The target was a UspA domain-containing protein from Actinomycetes, possibly one domain of it: MSDAQESTGFEYGHDGPKSIVVGVDGSDSSWRAAAYAAGLARRQRSLLVLVYVQPIATASWGQAGISMVETGKQIADELLDYIRTSAARFGDREQVRWQFRTAQGDPYNGLIAVAEQLRTDAVVVGASENAGHRIAGSVAVRLVKAGRWPVTVVP

The starting design was a 94-residue minibinder: QDGLLRFILSLLRYRKGDGGDEDSLKEFERLFRKGLKKYREQYKREMKKLPPPDRKEFRRFFERLARVLRRLFRFRRRRRRRRRRRRRRRRRRR

In silico complex, binder last:
């Protein structure tokens, strides 16, 4: 199955996070956040969990809803391909144990669902996207206000 | 619906193995933007068939997906441009 026993389940890391959750949505800031989180995870020997949150389609949308769910799945595949390609460029001593997960809902609720399931000790997110960014109601602000995890916001 | 989306995604994947010239890159970008605009207009028509509360939620859903698609395209385009500049510099070095 996996060689994770040398990386997971041991008492090593009781003083730091056992896993780090980072949100990814294809934006430059989310990729910078993922790179930052990967560095932390490598140094702390913790698991990096990259999360893409898909919106939920409503049954009343009919066929359009089905098409948009399929669109979301294909977007997730493209993100995973990129993550795999990026990870493959690192040497052995720079390797990081990582997982890619999808969640459903709005980005904030999806991230906290994964963070709760994993009992993660830290969450990392990007600060903003480019043009069209709205600061009010941002995922980062909501995570900090919730006060449940140490949050790192990467510009 | 699915056909237009698959066309857009195939444009993203097409970039993996090709280092075409600058004119081809511009045309590729134009086709991607045009495809995304058509995709948006297609879903606007479906949105009009929904009751008003569902329209708001449908629009939010669609805009989130469209935003991620644009981000994915921009990232792949920047990698192609950097690789082409390096190749041109290598060919002109003497």
């Amino acid at each position: 199955m996996s060689d994770a026993q040398e990386s997971t389940g041991f008492e090593y890391g009781h003083d730091g996070p056992k896993s780090i959750v980072v949100g990814v949505d294809g934006s430059d800031s989310s990729w910078r956040a993922a790179a930052y989180a990967a560095g932390l995870a490598r140094r702390q020997r913790s698991l990096l969990v990259l999360v893409y949150v898909q919106p939920i389609a409503t049954a009343s949308w009919g066929q359009a809803g089905i098409s948009m769910v399929e669109t979301g799945k294909q977007i997730a595949d493209e993100l995973l391909d990129y993550i795999r390609t990026s990870a493959a460029r690192f040497g052995d001593r720079e390797q990081v144990r990582w997982q890619f997960r999808t969640a459903q809902g709005d980005p904030y609720n999806g991230l906290i669902a994964v963070a709760e399931q994993l009992r993660t000790d830290a969450v990392v997110v990007g600060a903003s996207e480019n043009a069209g960014h709205r600061i009010a109601g941002s995922v980062a602000v909501r995570l900090v206000k919730a006060g449940r995890w140490p949050v790192t916001v990467v510009p | 619906q699915d056909g237009l989306l698959r066309f857009i995604l195939s444009l993203l994947r097409y970039r993996k193995g090709d280092g075409g010239d600058e004119d081809s890159l511009k045309e590729f970008e134009r086709l991607f933007r045009k495809g995304l605009k058509k995709y948006r207009e297609q879903y606007k028509r479906e949105m009009k068939k929904l009751p008003p509360p569902d329209r708001k939620e449908f629009r939010r859903f669609f805009e989130r997906l469209a935003r991620v698609l644009r981000r994915l395209f921009r990232f792949r385009r920047r990698r192609r441009r950097r690789r082409r500049r390096r190749r041109r510099r290598r060919r002109r070095r003497r």

The site ran along the target's helical surface from Ser60 to Arg89, with exposed hydrophobic side chains such as Trp61, Met68 and Ile75 followed by the acidic Glu78 and Asp81. Beside it lay the segments around target Asp25, Pro55 and Gly105. The binder faced this surface mainly with its third helix, supported by its N-terminal region. All structures and outcomes here came from computation, and none was measured.

## Round 1: Leu5

Predicted affinity fell after Leu5→Phe. The binder's leucine, in the N-terminal loop, had rested against target Thr71. The variant could not be placed reliably, so a poor fit for the larger, rigid ring was only a possible explanation.

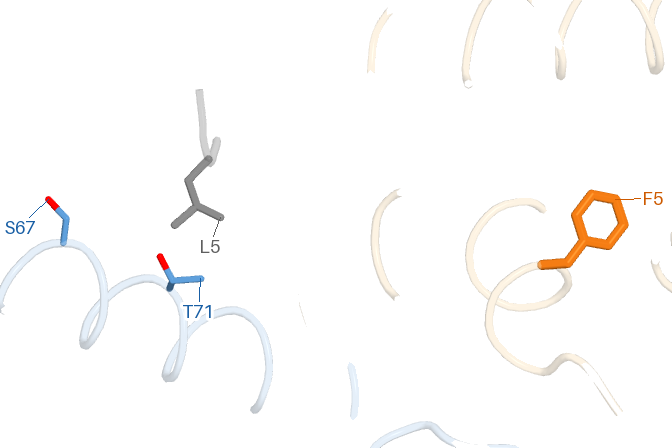
Leu5→Phe laid onto the earlier pose near target Ser67 and Thr71, with the old side chain gray, the new one orange and target residues blue. Dashes in these pictures mark polar contacts in a single prediction; the text counts only contacts that most of the models share.

## Round 2: Tyr39

Between the current lead and the Tyr39→Asn variant, the lead was the better predicted binder. This tyrosine in the binder's second helix had only grazed target Met68 and Thr71, and the variant's placement was uncertain. Such light contact hardly explained the loss, though the ring may have supported the binder's own fold.

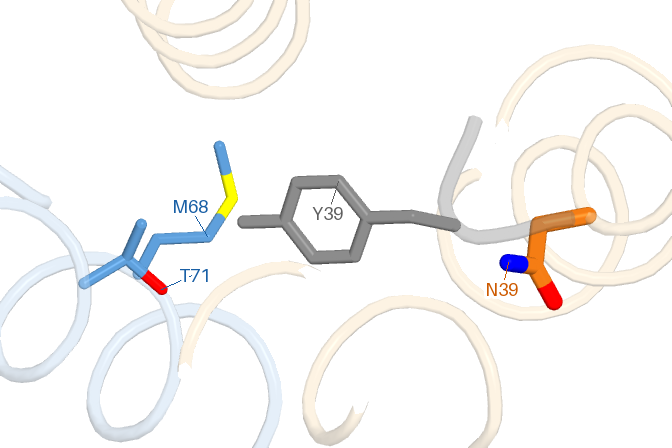
Tyr39→Asn laid onto the earlier pose beside target Met68 and Thr71.

## Round 3: Arg13 and Arg64

With Arg13→Leu/Arg64→Lys, the binder was expected to bind worse. Its Arg13, in the first helix, had formed a salt bridge with target Glu78. Its Arg64, in the third, had hydrogen-bonded to the target backbone at Val53 and Gly105 while lying against Pro55 and Pro107. Leucine cannot form a salt bridge, and lysine lacks arginine's broad array of donors. Either could have mattered, but no dependable pose emerged.

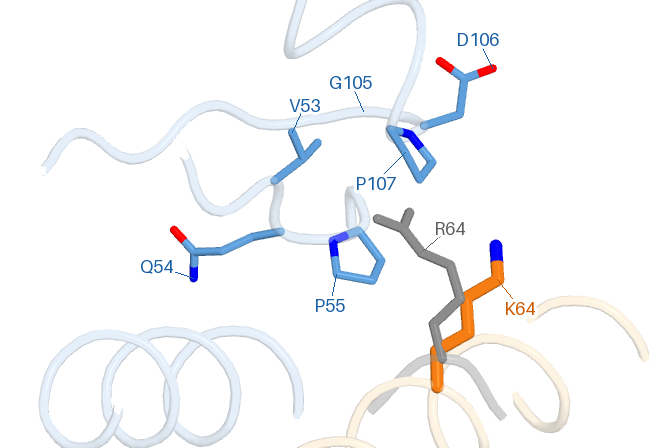
Arg64→Lys with target Val53, Pro55, Gly105 and Pro107.

## Round 4: Arg71 and Arg92

Arg71→Phe/Arg92→Gly strengthened predicted binding, and the variant became the current lead. In the binder's third helix, Arg71 had paired with target Asp25 and Glu129 and lain along Gly26 and Ser27. Phenylalanine stayed against target Gly26 and reached Trp31, Leu79 and Tyr82, a largely hydrophobic patch suited to a ring. Binder Arg67 took over the salt bridge to target Asp25, while binder Arg78 lost its bridge to target Asp28. Position 92 made no lasting contact before or after, so the phenylalanine was the likelier cause, though it was not tested alone.

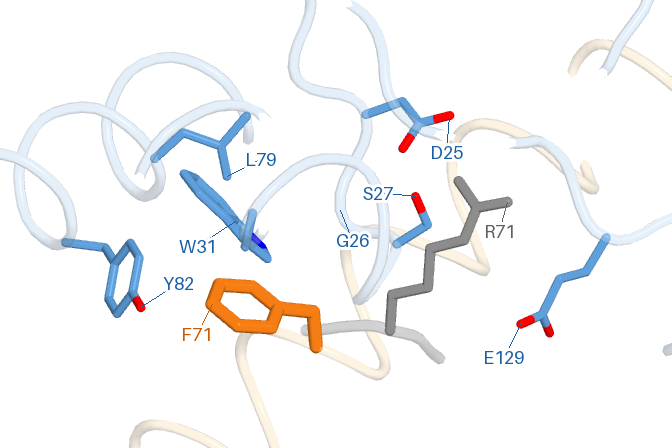
Arg71→Phe among target Asp25, Gly26, Trp31, Leu79, Tyr82 and Glu129.

## Round 5: Leu65

Leu65→Tyr left computed affinity below the current lead's. Midway along the binder's third helix, the leucine had touched target Pro55, Met68, Thr71 and Ile75. Tyrosine traded Thr71 for Gly72 and hydrogen-bonded to the Met68 backbone. Binder Leu5 and Leu9 gained contacts, but binder Phe58 lost target Ala64. The bulkier, more polar side chain probably disturbed a close fit by more than its hydrogen bond repaid.

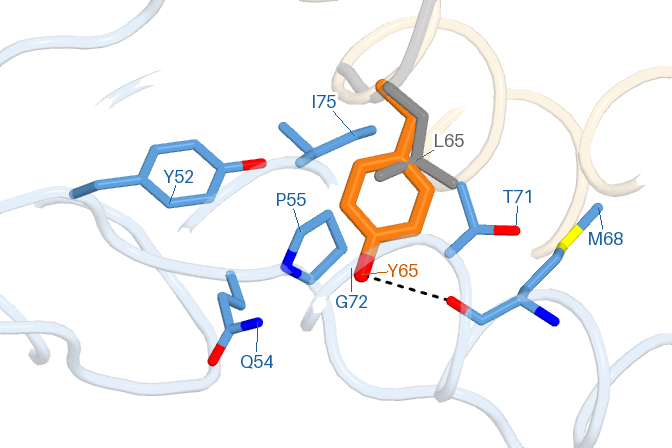
Leu65→Tyr with target Pro55, Met68, Thr71, Gly72 and Ile75.

## Round 6: Leu50

Modelled affinity was reduced after Leu50→Tyr. The leucine, in the loop before the binder's third helix, had leaned on target Trp61, whereas tyrosine found no stable partner. The binder shifted, and its Glu46, Asp54 and Glu57 lost their respective contacts with target Ala64, Ser60 and Trp61. This corner seemed to suit the smaller aliphatic side chain.

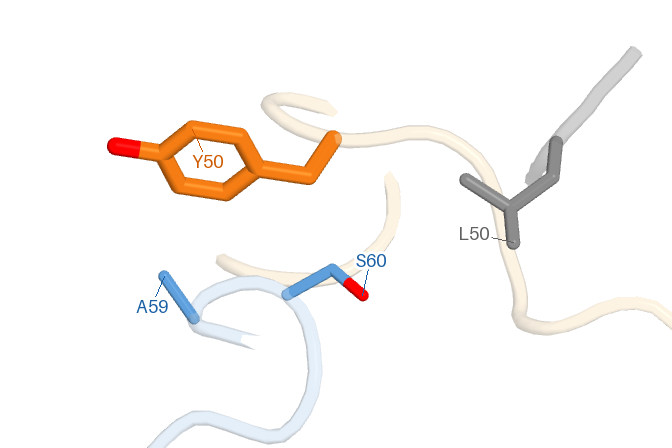
Leu50→Tyr near target Ala59 and Ser60, with the old binder laid onto the new pose.

## Round 7: Val68 and Phe71

Set against the Val68→Phe/Phe71→Ile variant, the current lead was by far the better predicted binder. Binder Val68 had sat against target Ile75 and Leu79, one helical turn from binder Phe71 on the Trp31 and Tyr82 patch. The variant gave no trustworthy pose. Crowding at 68, loss of the flat ring at 71, or both could have been responsible.

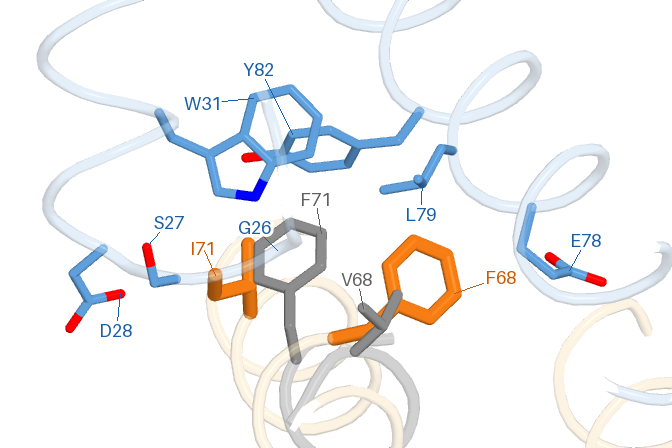
Val68→Phe/Phe71→Ile with target Gly26, Trp31, Leu79 and Tyr82.

## Round 8: Phe75

With Phe75→Met, the binder was predicted to bind better, and this variant became the current lead. Both side chains, further along the binder's third helix, lay against target Tyr82, so the contacts did not explain the gain. Flexible methionine may simply have settled more comfortably against the ring.

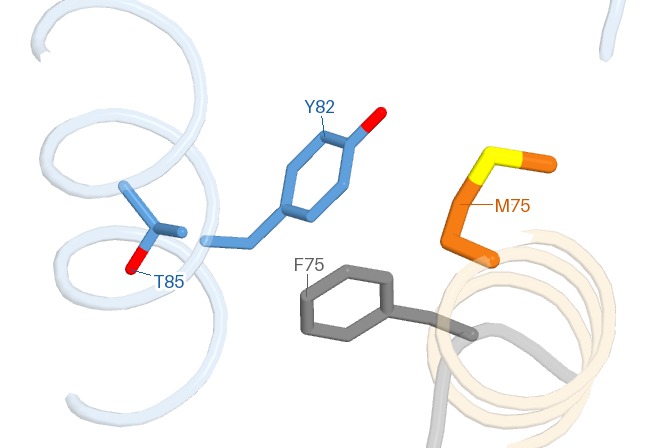
Phe75→Met beside target Tyr82 and Thr85.

## Round 9: Leu5 and Leu69

Leu5→Glu/Leu69→Glu greatly weakened predicted binding. Binder Leu5 had contacted target Thr71, and binder Leu69, in the third helix, had covered target Ile75. The variant could not be positioned with confidence. Carboxylates are costly to bury against uncharged surfaces, and target Glu78 nearby may have added repulsion.

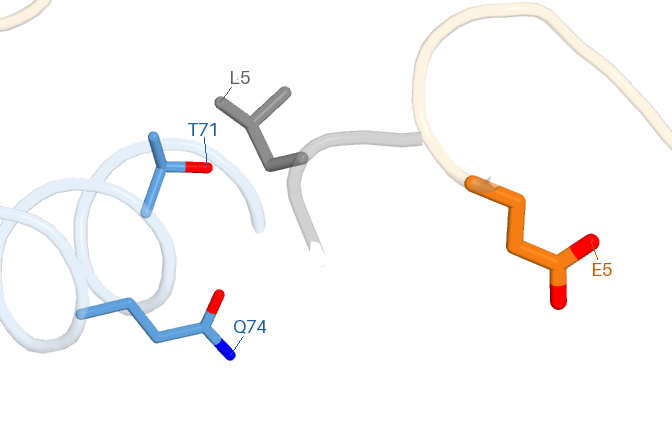
Leu5→Glu laid onto the earlier pose near target Thr71 and Gln74.

## Round 10: Leu5

Leu5→Glu alone left predicted affinity below the current lead's. The glutamate made no persistent contact, and both it and binder Leu65 came away from target Thr71. With phenylalanine also disfavored, position 5 seemed to need leucine's combination of shape and hydrophobicity. The loss was smaller than in round 9, suggesting that Leu69→Glu had added its own cost.

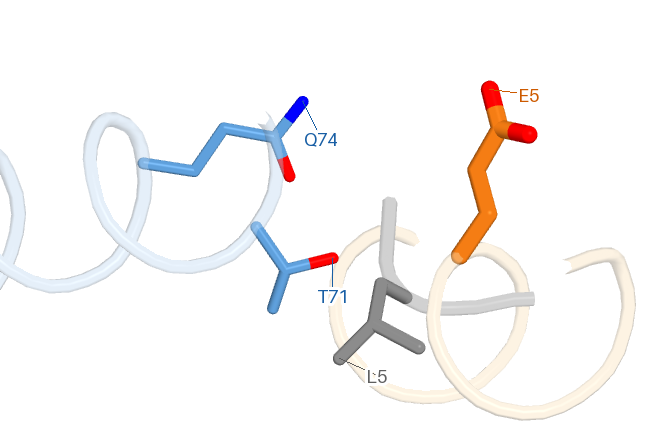
Leu5→Glu near target Thr71 and Gln74.

## Round 11: Arg15

Computed affinity was essentially unchanged after Arg15→His, and the current lead was kept. The arginine, in the loop after the binder's first helix, had formed a salt bridge with target Asp81, while histidine made no lasting contact. An exposed ion pair competes with water, which may be why this one counted for little.

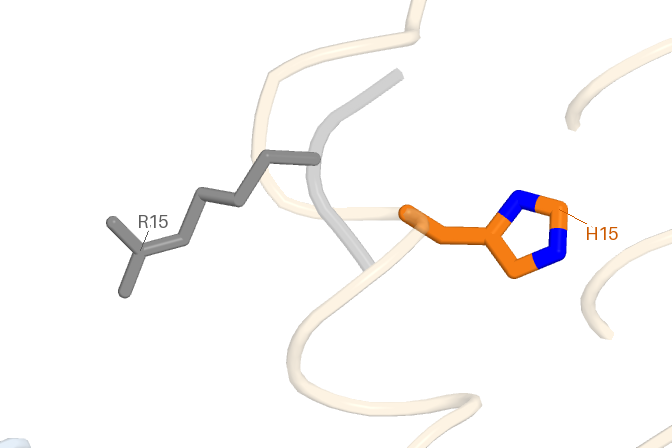
Arg15→His with the old binder laid onto the new pose and no target residue close enough to draw.

## Round 12: Val68 and Leu72

Of the current lead and the Val68→Leu/Leu72→Arg variant, the lead was much the stronger predicted binder. Leucine at binder position 68 kept valine's contacts with target Tyr52 and Ile75. One turn along, Leu72 had touched target Glu78 and Leu79. Arginine gave up Leu79, met Ile75, and formed a hydrogen bond with Gln74 and a salt bridge with Glu78.

The whole binder moved, gaining some contacts while its Glu46, Leu50 and Asp54 lost theirs around target Ser60, Trp61 and Ala64. The new polar bonds apparently could not offset that displacement, which either swap might have caused.

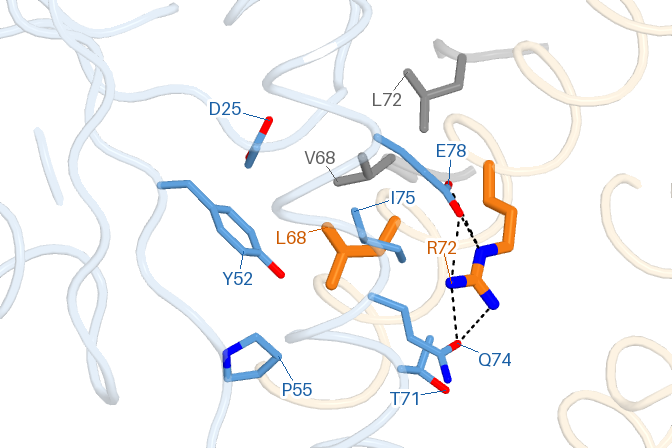
Val68→Leu/Leu72→Arg with target Tyr52, Gln74, Ile75 and Glu78.

## Round 13: Phe58 and Arg64

With Phe58→Leu/Arg64→Lys, the binder was expected to bind far worse. Its Phe58, early in the third helix, had spanned target Trp61, Ala64 and Met68, a surface leucine would cover less fully. Lysine again put the hydrogen bonds to the target's Val53 and Gly105 backbone at risk. No reliable pose was obtained, and the two effects could not be separated.

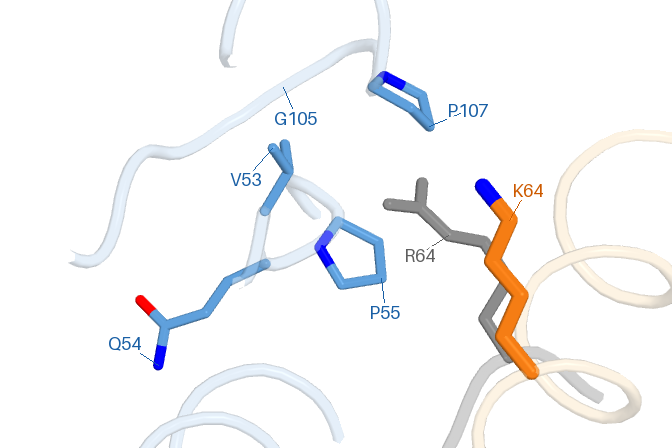
Arg64→Lys beside target Val53, Gln54, Pro55, Gly105 and Pro107.

## Round 14: Glu57

Glu57→Arg preserved predicted binding, and the current lead stayed in place. Near the start of the binder's third helix, both residues lay against target Trp61. Tolerance of the charge reversal suggested that the contact depended mainly on the aliphatic stem they share.

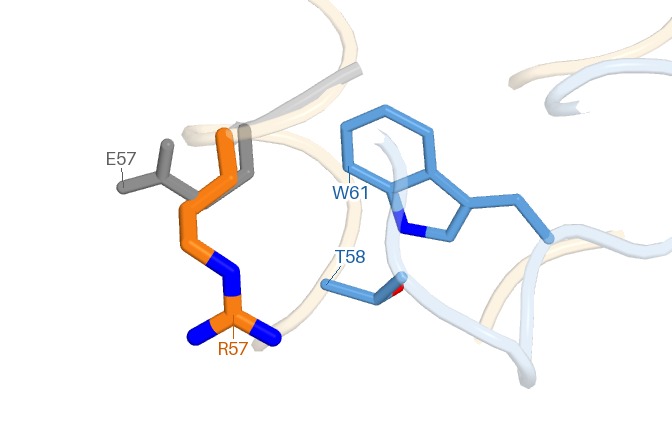
Glu57→Arg next to target Thr58 and Trp61.

## Round 15: Leu4 and Ile8

Leu4→Thr/Ile8→Arg raised predicted affinity far above the current lead's, and the variant replaced it. Neither original residue in the binder's N-terminal loop had held a stable contact. Thr4 now touched target Gln63 and hydrogen-bonded to Ser67 through both its backbone and its hydroxyl, while Arg8 stayed unengaged.

Binder Leu5 gained target Ala64 and Met68, and binder Arg13 bridged to target Asp81, although binder Leu65 lost target Pro55. Threonine plausibly pinned the loop to this polar edge, but an indirect contribution from Arg8 could not be excluded.

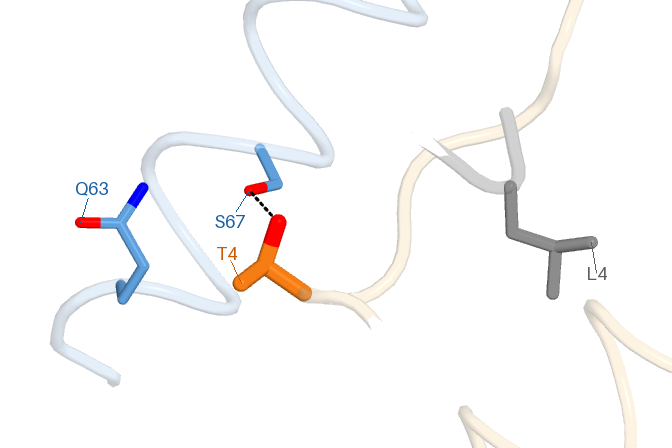
Leu4→Thr with target Gln63 and Ser67, the old binder laid onto the new pose.

## Round 16: Asp54 and Phe61

Modelled affinity dropped sharply after Asp54→Glu/Phe61→Gly. At the start of the binder's third helix, glutamate kept aspartate's hydrogen bond to target Ser60. Binder Phe61 had nestled among target Pro55, Ile56, Ala57, Trp61, Met68 and Val69, whereas glycine only brushed Pro55 and Met68. Binder Leu65 regained target Pro55, but binder Phe62 lost target Met68. Glycine probably left a cavity and may also have loosened the helix.

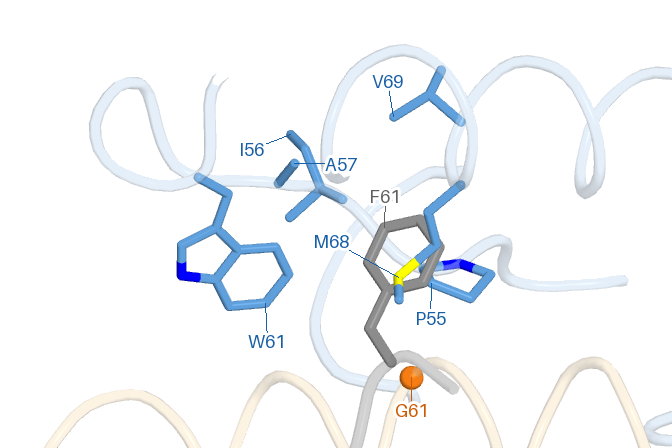
Phe61→Gly among target Pro55, Ile56, Ala57, Trp61, Met68 and Val69.

## Round 17: Phe61

Between the current lead and Phe61→Gly alone, the lead was the better predicted binder. Glycine again left the hydrophobic pocket nearly empty. Despite some new contacts nearby, binder Leu5 and Phe62 lost target Met68, and binder Arg13 lost target Asp81. This isolated the value of the phenylalanine. The steeper fall in round 16 implied that Asp54→Glu had also hurt there, even with its hydrogen bond intact.

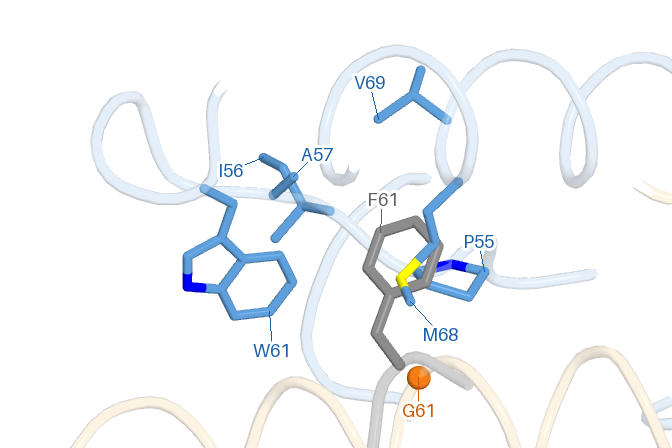
The single Phe61→Gly swap with target Pro55, Ile56, Ala57, Trp61, Met68 and Val69.

## The final design

The best design was the round 15 variant, carrying Leu4→Thr/Ile8→Arg/Arg71→Phe/Phe75→Met/Arg92→Gly. It had a confidently modelled interface and was predicted to bind far better than the start.

Its sequence was: QDGTLRFRLSLLRYRKGDGGDEDSLKEFERLFRKGLKKYREQYKREMKKLPPPDRKEFRRFFERLARVLRFLFRMRRRRRRRRRRRRRRRRGRR

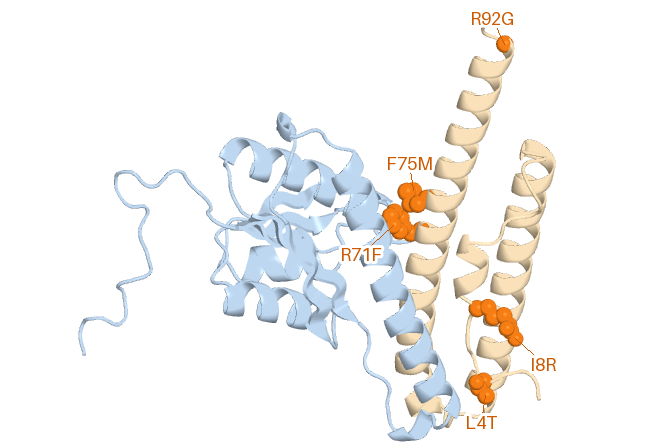
The final complex, with the target pale blue, the binder pale orange and side chains that differ from the start as orange spheres.

## What the target wants

The predictions favored a closely fitted hydrophobic face on the binder. Single swaps supported Phe61 in the pocket between target Pro55, Trp61 and Met68, leucines at binder positions 5, 50 and 65, Met75 against target Tyr82, and keeping binder Tyr39. Paired swaps pointed less directly to binder Phe58 over target Trp61 and Met68, binder Phe71 against target Trp31 and Tyr82, and the binder's aliphatic Val68, Leu69 and Leu72 over target Ile75 and Leu79.

Around that face, again on paired evidence, they favored polar groups with the right reach: binder Thr4 at target Ser67, binder Asp54 at target Ser60, and binder Arg64 at the target's Val53 and Gly105 backbone. Arginines complemented target Asp25, Asp28, Glu78 and Asp81, although binder positions 15 and 57 tolerated a change of charge.

The predictions disfavored replacing fitted leucines with aromatic rings, putting charges on the hydrophobic face, and emptying the pocket filled by binder Phe61. A new hydrogen bond or salt bridge did not rescue predicted binding when the surrounding fit was disturbed.